Client: Which surface of my target, a DUF985 domain-containing protein from Corallococcus, does this nanobody cover?

Target: MVEELVRRLDLKPHPEGGYYRETYRAAFQVQTLRGRRSAGTAIYYLLQRGEFSAWHRVVGADELWLFHDGEPMALHLVHEDGRLESPVLGRDVTQGHQPQVLVPAGVLQAAEPLGAYTLVGCTVSPGFEFADFELPEAEAMVARHPAHEALLRRFAKAGPR

Starting nanobody: QVQLVESGGGLVQPGGSLRLSCAASGFSFSSRMMGWYRQAPGKQRELVARFISSGRTEYADSVKGRFTISGDNAKNTVYLQMNSLKPEDTAVYYCNAIELLGGHPSLYKDYWGQGTQVTVSS

Structure prediction before any mutation:
């Protein structure tokens, strides 16, 4: 199934695992408090068992994660005040899964599939630029949010040993 | 192919200074996507100094006031000025760069240089 999705959706391999493709970058731009930005961007994103989206945050823009196919995905959010949420992104609303999840600007996020694979869409509004990307170190996150140390370390950006 | 080449390491007495350089080639990087880490024998690699996306710099507490990161985007190069060096600064210093692969923050690849040895000994 994954091989077919990759082929049919023209997904590119990510060097660190998973597959992706940018599907939308609006030609229309808007002025924001952080400068000019595309009105929005979107991707396909596919993660397989054992792969994860490492902790990061987007400043000045909101993100939607949209379930498309496969098994459910755990999406972990740590808000600036330290509150943790872990919604399950998935198709089956009757099991409490959410077909889309909002990640507000400034919120730390990480994600992992709960089964063999998950295909999602991710949108960023206003559109994603490097200036809005933060990839914090594990020790900094733990110092800020010590109550969540185990989870923060589990999905922290890996560096070479 | 992407390469990060560190230079400027060496042996220096306590209180001395060194300036490290890291040049990126094979892909055009902004200096704002680069930083320095170090690893002492038997220890995990730790952040020393880096640019963050806002354009600000971030330093390990142990080097604040002594080390300064700077960059030259035209040369795809980042520097680490290390002053008032101490024996505990002895380590292999690694340059790191992040390449964004698409329009989403989860879509990145990091690159590491081979490292340059800094030894501070009396």
């Amino acid at each position: 199934m994954v091989e077919e999705l990759v082929r049919r959706l023209d997904l590119k391999p990510h060097p660190e695992g998973g597959y992706y493709r940018e599907t939308y970058r609006a030609a229309f731009q808007v002025q924001t408090l952080r400068g000019r930005r595309s009105a929005g961007t979107a991707i396909y994103y596919l993660l397989q068992r054992g792969e994860f989206s490492a902790w990061h945050r987007v400043v000045g823009a909101d993100e939607l994660w949209l379930f498309h196919d496969g098994e459910p995905m755990a999406l972990h959010l740590v808000h600036e005040d330290g509150r943790l949420e872990s919604p399950v992104l998935g198709r089956d609303v009757t099991q409490g899964h959410q077909p889309q999840v909002l990640v507000p600007a400034g919120v730390l996020q990480a994600a992992e599939p709960l089964g063999a694979y998950t295909l999602v869409g991710c949108t960023v509004s206003p559109g994603f630029e490097f200036a809005d990307f933060e990839l914090p170190e594990a020790e900094a996150m733990v110092a800020r949010h010590p109550a969540h140390e185990a989870l923060l370390r589990r999905f922290a950006k890996a560096g070479p040993r | 192919q992407v390469q990060l080449v560190e230079s400027g390491g060496g042996l220096v007495q306590p209180g001395g200074s060194l300036r490290l350089s890291c040049a990126a080639s094979g892909f055009s990087f902004s200096s704002r996507m680069m930083g320095w880490y170090r690893q002492a024998p038997g220890k995990q690699r730790e952040l020393v100094a880096r640019f963050i996306s806002s354009g600000r710099t971030e330093y390990a507490d142990s080097v604040k006031g002594r080390f300064t990161i700077s960059g030259d985007n035209a040369k795809n190069t980042v520097y680490l000025q290390m002053n008032s060096l101490k024996p505990e600064d002895t380590a292999v210093y690694y340059c790191n760069a992040i390449e964004l692969l698409g329009g989403h923050p989860s879509l990145y690849k990091d690159y590491w240089g081979q490292g340059t040895q800094v030894t501070v000994s009396s």

Consultant: It covers a strand-lined pocket and the neighbouring loops and helices. CDR3 reaches in toward target Tyr20, Ile43 and Tyr45, and also lies against target Phe128, Phe130, Phe133 and Leu135. Numbering is sequential along each chain, not an antibody scheme. All structures and effects on binding here are computed judgements of a predicted interface, not measurements.

Client: The first design puts aspartate in place of binder Gly55, which has no stable contact, and phenylalanine in place of both Leu101 and Tyr108. Leu101 meets target His14, Pro15 and Tyr20; Tyr108 meets target His14 and Leu135. What is the expected outcome?

Consultant: Probably improved binding, so all three carry forward. Phe101 lies against the same partners, without the backbone hydrogen bond to Tyr20, while Phe108 contacts target Ala54, Phe133, Leu135 and Lys157. Nonpolar rings may suit these patches, but no single change can be credited.

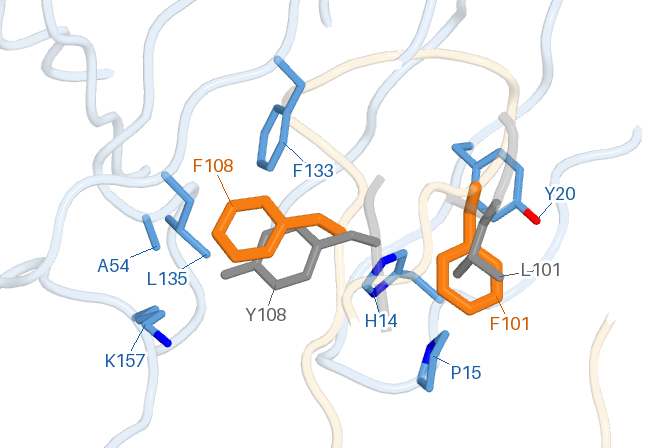
Phenylalanine in place of Leu101 and Tyr108 (old side chains gray, new orange), with target His14, Tyr20, Phe133 and Leu135 in blue. Throughout, dashed lines are the polar contacts of just the one model drawn; the description keeps to bonds found in a majority of the models.

Client: In CDR3, Leu100 rests on target Phe128, Phe130 and Phe133. With phenylalanine in its place, does the binder attach better?

Consultant: Yes, it is predicted to, and the change stays. The partners are the same, so a ring probably fits this aromatic cluster more fully. Binder Gly103 also gains a backbone hydrogen bond to target Arg25.

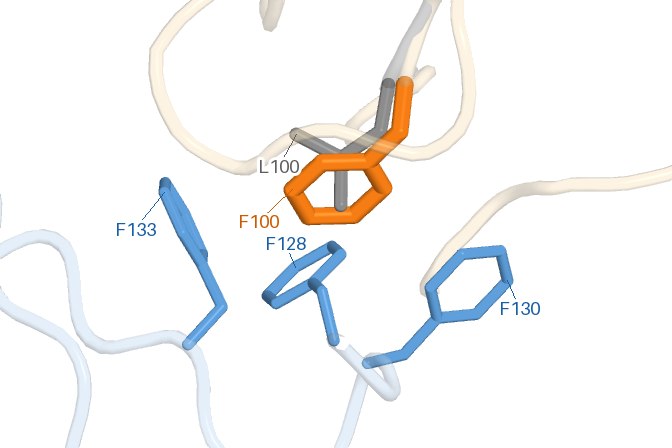
Phenylalanine in place of Leu100, beside target Phe128, Phe130 and Phe133.

Client: Take valine in place of that Phe100, isoleucine in place of CDR2's Arg50, which grazes target Phe133 and Glu134, and lysine in place of Phe108, now against target His56, Phe133, Leu135 and Lys157. Stronger or weaker candidate?

Consultant: Far weaker, the prediction suggests, with no reliable placement of the binder. Losing two rings and bringing a positive charge near target Lys157 could explain it.

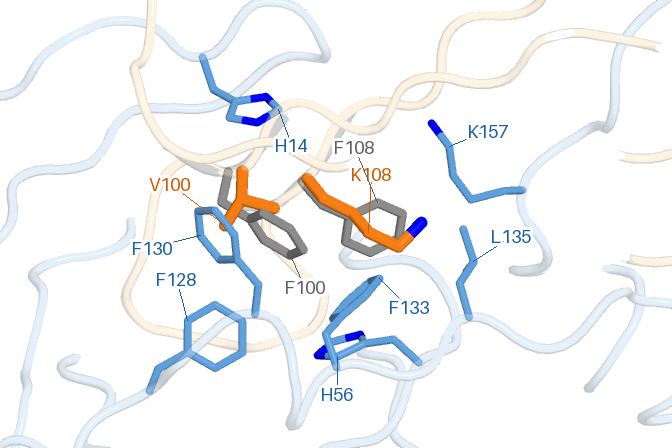
Lysine in place of Phe108 and valine in place of Phe100, laid onto the earlier pose beside target Phe130, Phe133 and Lys157.

Client: Binder Arg56 brushes target Ala131, Gly103 bonds to target Arg25, and Pro105 nestles among target Val58, Val124, Phe128 and Phe133. Would binding be better or worse with aspartate, proline and glutamate in their respective places?

Consultant: Much worse, by prediction, and the pose is too uncertain to give contacts. Glutamate may be forcing a charge into a greasy recess, while proline at 103 restricts the backbone.

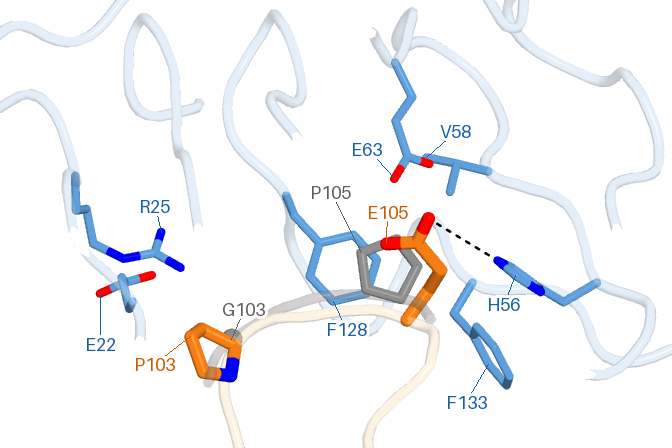
Glutamate in place of Pro105 and proline in place of Gly103, with target Arg25, Val58, Glu63 and Phe128.

Client: CDR3's Asp110 forms a salt bridge with target Lys157. Tell me whether leucine in its place gains or loses affinity.

Consultant: It gains predicted affinity, giving the best design so far. Leu110 gives up the bridge and leans on target Leu135, and binder Trp112 picks up target Gly159. Nonpolar packing seems worth more here than the charge pair.

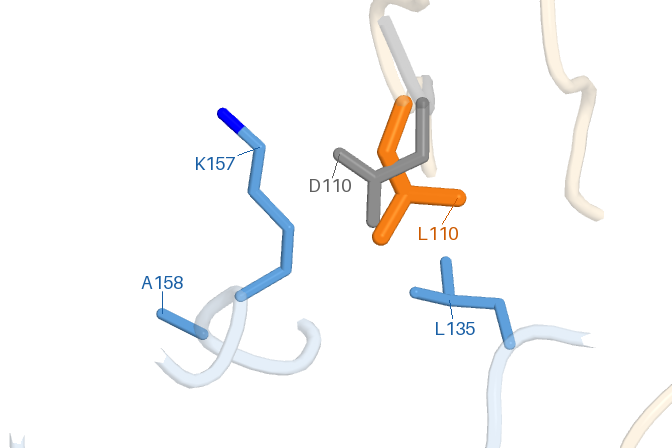
Leucine in place of Asp110, near target Leu135, Lys157 and Ala158.

Client: Is complex formation favoured or disfavoured by alanine in place of Gly103, whose backbone bonds to target Arg25?

Consultant: Disfavoured in the model, so glycine stays. Alanine loses that bond and only skims target Glu22, Arg25 and Phe128. The loop may need a backbone shape that glycine adopts most easily.

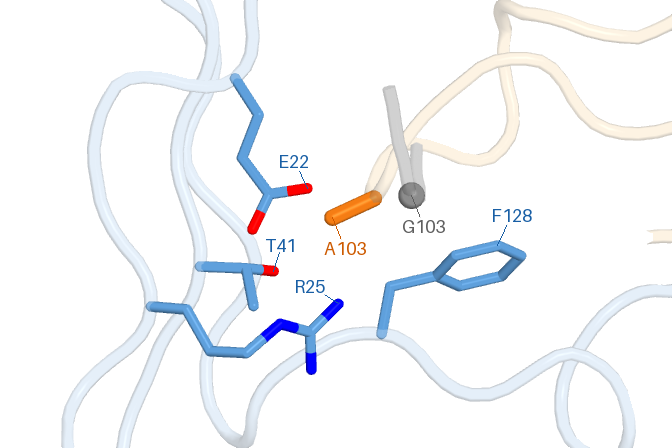
Alanine in place of Gly103, near target Glu22, Arg25 and Phe128.

Client: What is expected from tyrosine in place of that Gly103, phenylalanine in place of Pro105 in its nonpolar recess, and isoleucine in place of Ser106, which touches target Tyr45?

Consultant: Probably greatly diminished binding. Tyr103 contacts target Arg25, Phe128 and Phe130 without the hydrogen bond, Phe105 adds target Asp132, and Ile106 adds target Ile43, His56, Trp65 and Cys122. Despite the wider contact, so much bulk may crowd the pocket.

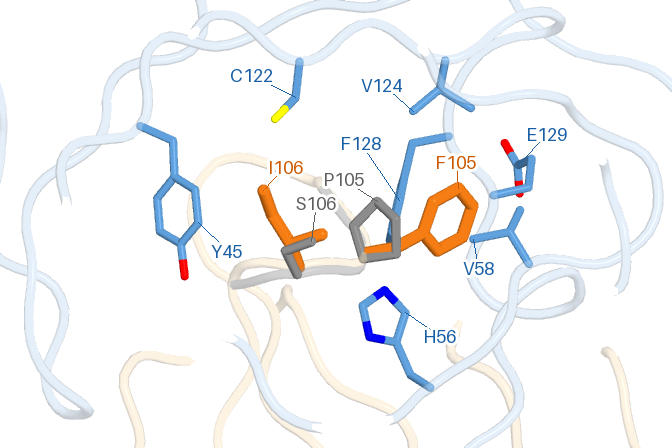
Phenylalanine in place of Pro105 and isoleucine in place of Ser106, with target Tyr45, His56, Val58 and Phe128.

Client: Consider aspartate in place of CDR1's Ser31, which grazes target Phe130. In CDR2, add aspartate in place of Arg56, now on target Ala131 and near target Arg34 and Arg37, and lysine in place of Glu58, which brushes Ala131. Does the binder attach better?

Consultant: Yes, as modelled, and all three are kept. Asp31 settles against Phe130, while Asp56 and Lys58 lightly touch target Ala131 and Glu134, respectively. Relieving repulsion from the target's arginines plausibly helps, though that change is not isolated.

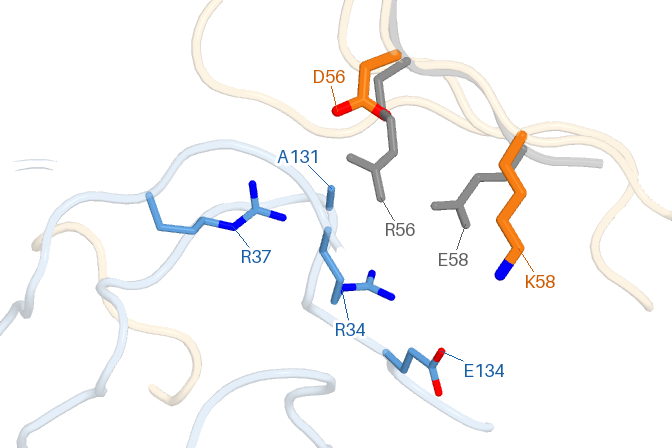
Aspartate in place of Arg56 and lysine in place of Glu58, with target Arg34, Arg37, Ala131 and Glu134.

Client: Would proline in place of Ser106, against target Tyr45, make a stronger or weaker candidate?

Consultant: Much weaker, it seems from the prediction. Proline keeps Tyr45 and adds target Trp65, and binder His104 makes new contacts in the pocket. A second proline straight after Pro105 may distort the loop.

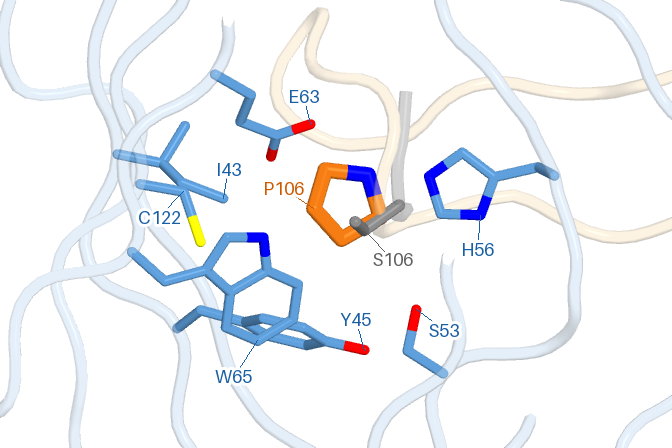
Proline in place of Ser106, among target Tyr45, His56 and Trp65.

Client: CDR2's Ser54 has no lasting target contact. Better or worse with aspartate in its place?

Consultant: Neither; predicted binding is similar, and serine stays. Aspartate finds no partner either, which probably explains it.

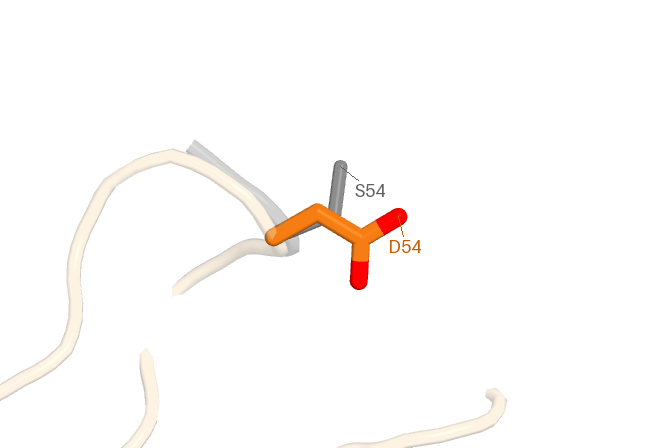
Aspartate in place of Ser54, with no target residue close enough to draw.

Client: Does tyrosine in place of Phe100, on the target's phenylalanine cluster, gain or lose affinity?

Consultant: It loses a great deal of computed affinity. Tyrosine keeps target Phe128 and Phe130 but not Phe133, and binder Gly103 loses its bond to target Arg25. The added hydroxyl probably fits this nonpolar site poorly and shifts the loop.

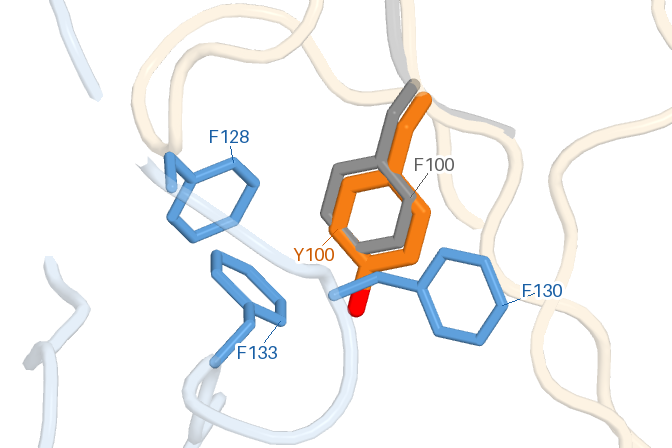
Tyrosine in place of Phe100, beside target Phe128, Phe130 and Phe133.

Client: Binder Ile52 lies on target Phe130 and Ala131, Gly102 skims target Tyr20, Glu22 and Ile43, and Leu110 meets target Leu135. Is complex formation favoured with alanine, lysine and methionine in their respective places?

Consultant: Strongly disfavoured, by prediction. Ala52 hardly reaches its partners, Lys102 presses on Tyr20, Met110 keeps Leu135, and the bond to target Arg25 disappears. Lost packing at 52 or crowding at 102 could be responsible.

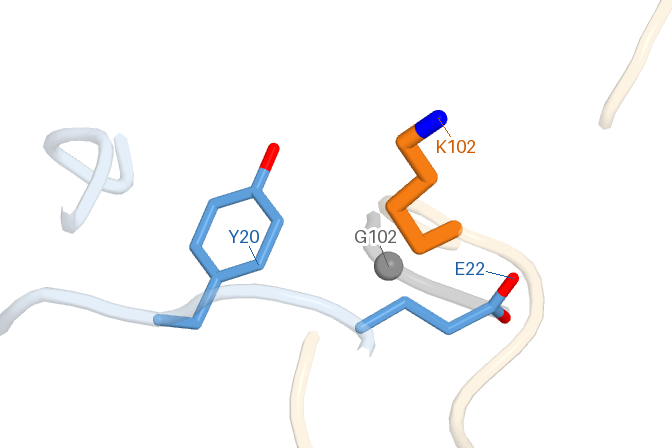
Lysine in place of Gly102, near target Tyr20 and Glu22.

Client: What should I expect from isoleucine in place of CDR1's Phe29, which has no regular target partner?

Consultant: Probably unchanged binding, so phenylalanine remains. Isoleucine also stays off the target, and the few contact shifts elsewhere appear to matter little.

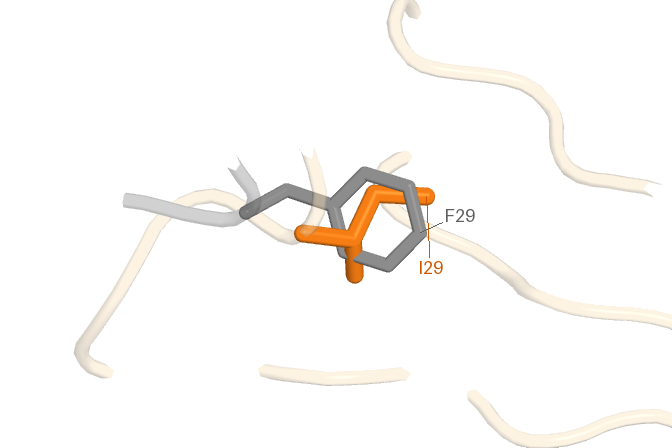
Isoleucine in place of Phe29, with no target residue near enough to show.

Client: Does the binder attach better with threonine in place of Asp31, on target Phe130, leucine in place of Phe100, in the aromatic cluster, and tyrosine in place of Gly102, beside target Tyr20 and Glu22?

Consultant: No, it is predicted to attach far less well. Thr31 only brushes Phe130, while Leu100 keeps the cluster. Tyr102 lies on Tyr20 and Glu22, and its backbone takes over the Arg25 bond from binder Gly103. Undoing the earlier gain at 100 likely contributes, perhaps alongside bulk at 102.

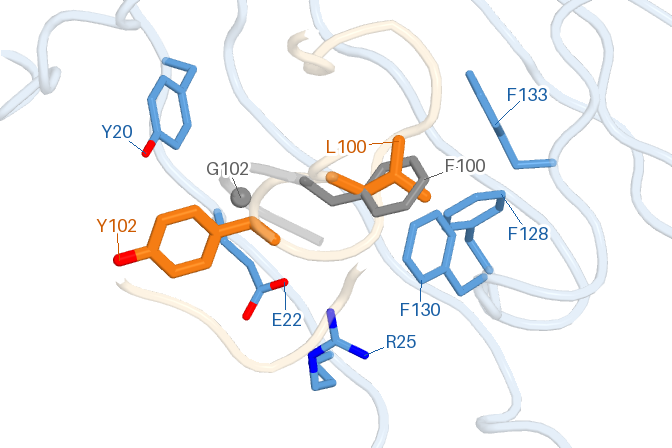
Leucine in place of Phe100 and tyrosine in place of Gly102, with target Tyr20, Glu22, Arg25 and Phe130.

Client: Binder Asp31, Gly103 and Leu110 engage target Phe130, Arg25 and Leu135, respectively. Stronger or weaker with isoleucine, proline and glutamine in their places?

Consultant: Far weaker, as modelled. Ile31 loses steady contact, Pro103 touches target Glu22 and Arg25 without the hydrogen bond, and Gln110 sets a polar group by Leu135. The alanine result makes position 103 a suspect, though the others may contribute.

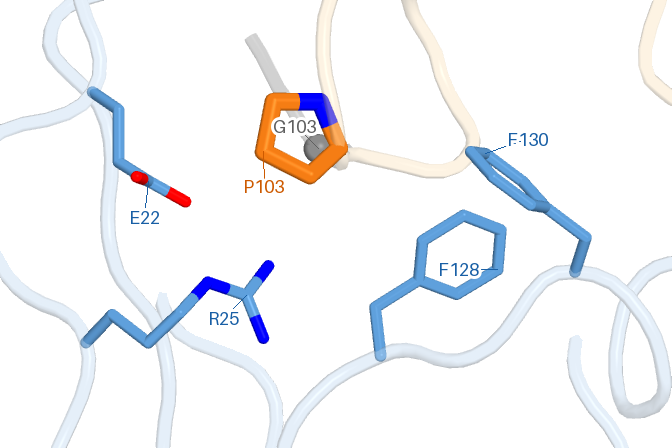
Proline in place of Gly103, near target Glu22, Arg25 and Phe128.

Client: Suppose proline goes in place of Phe101, on target His14, Pro15 and Tyr20, and leucine in place of both Gly102, beside Tyr20, and Phe108, on target His56, Phe133, Leu135 and Lys157. Better or worse?

Consultant: Much worse is the prediction, and no dependable pose emerges. Removing two rings while stiffening the loop may undo the fit of CDR3.

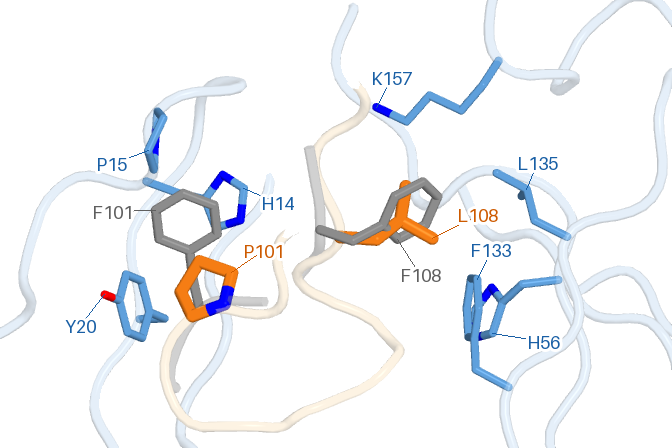
Leucine in place of Phe108 and proline in place of Phe101, with target His14, Tyr20, Phe133 and Leu135.

Client: Which design comes out best overall?

Consultant: The one with Asp31, Asp55, Asp56, Lys58, Phe100, Phe101, Phe108 and Leu110. It is predicted to bind far better than the start, with a confidently modelled interface.

Its sequence: QVQLVESGGGLVQPGGSLRLSCAASGFSFSDRMMGWYRQAPGKQRELVARFISSDDTKYADSVKGRFTISGDNAKNTVYLQMNSLKPEDTAVYYCNAIEFFGGHPSLFKLYWGQGTQVTVSS

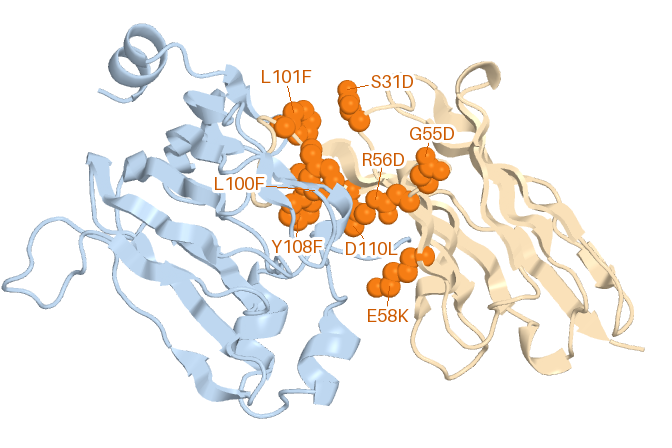
The whole final complex, target pale blue and binder pale orange, with side chains that differ from the start as orange spheres.

Client: What does this target want from a binder?

Consultant: The predictions favour a largely nonpolar interface carried by CDR3. The clearest preferences are phenylalanine at 100, against target Phe128, Phe130 and Phe133, and leucine at 110, against target Leu135. Phenylalanines at 101 and 108, and aspartate at 56 away from the pocket, are supported only as parts of combined changes.

They also favour keeping the loop tip compact: glycine at 103 for the backbone bond to target Arg25, serine at 106 and, less certainly, glycine at 102 and proline at 105. Binder His104 and Leu107 sit in the pocket too, but no design varies them. Avoid tyrosine at 100, even a small side chain at 103, and proline at 106, and be wary of added bulk or charge at the tip, however many contacts it brings.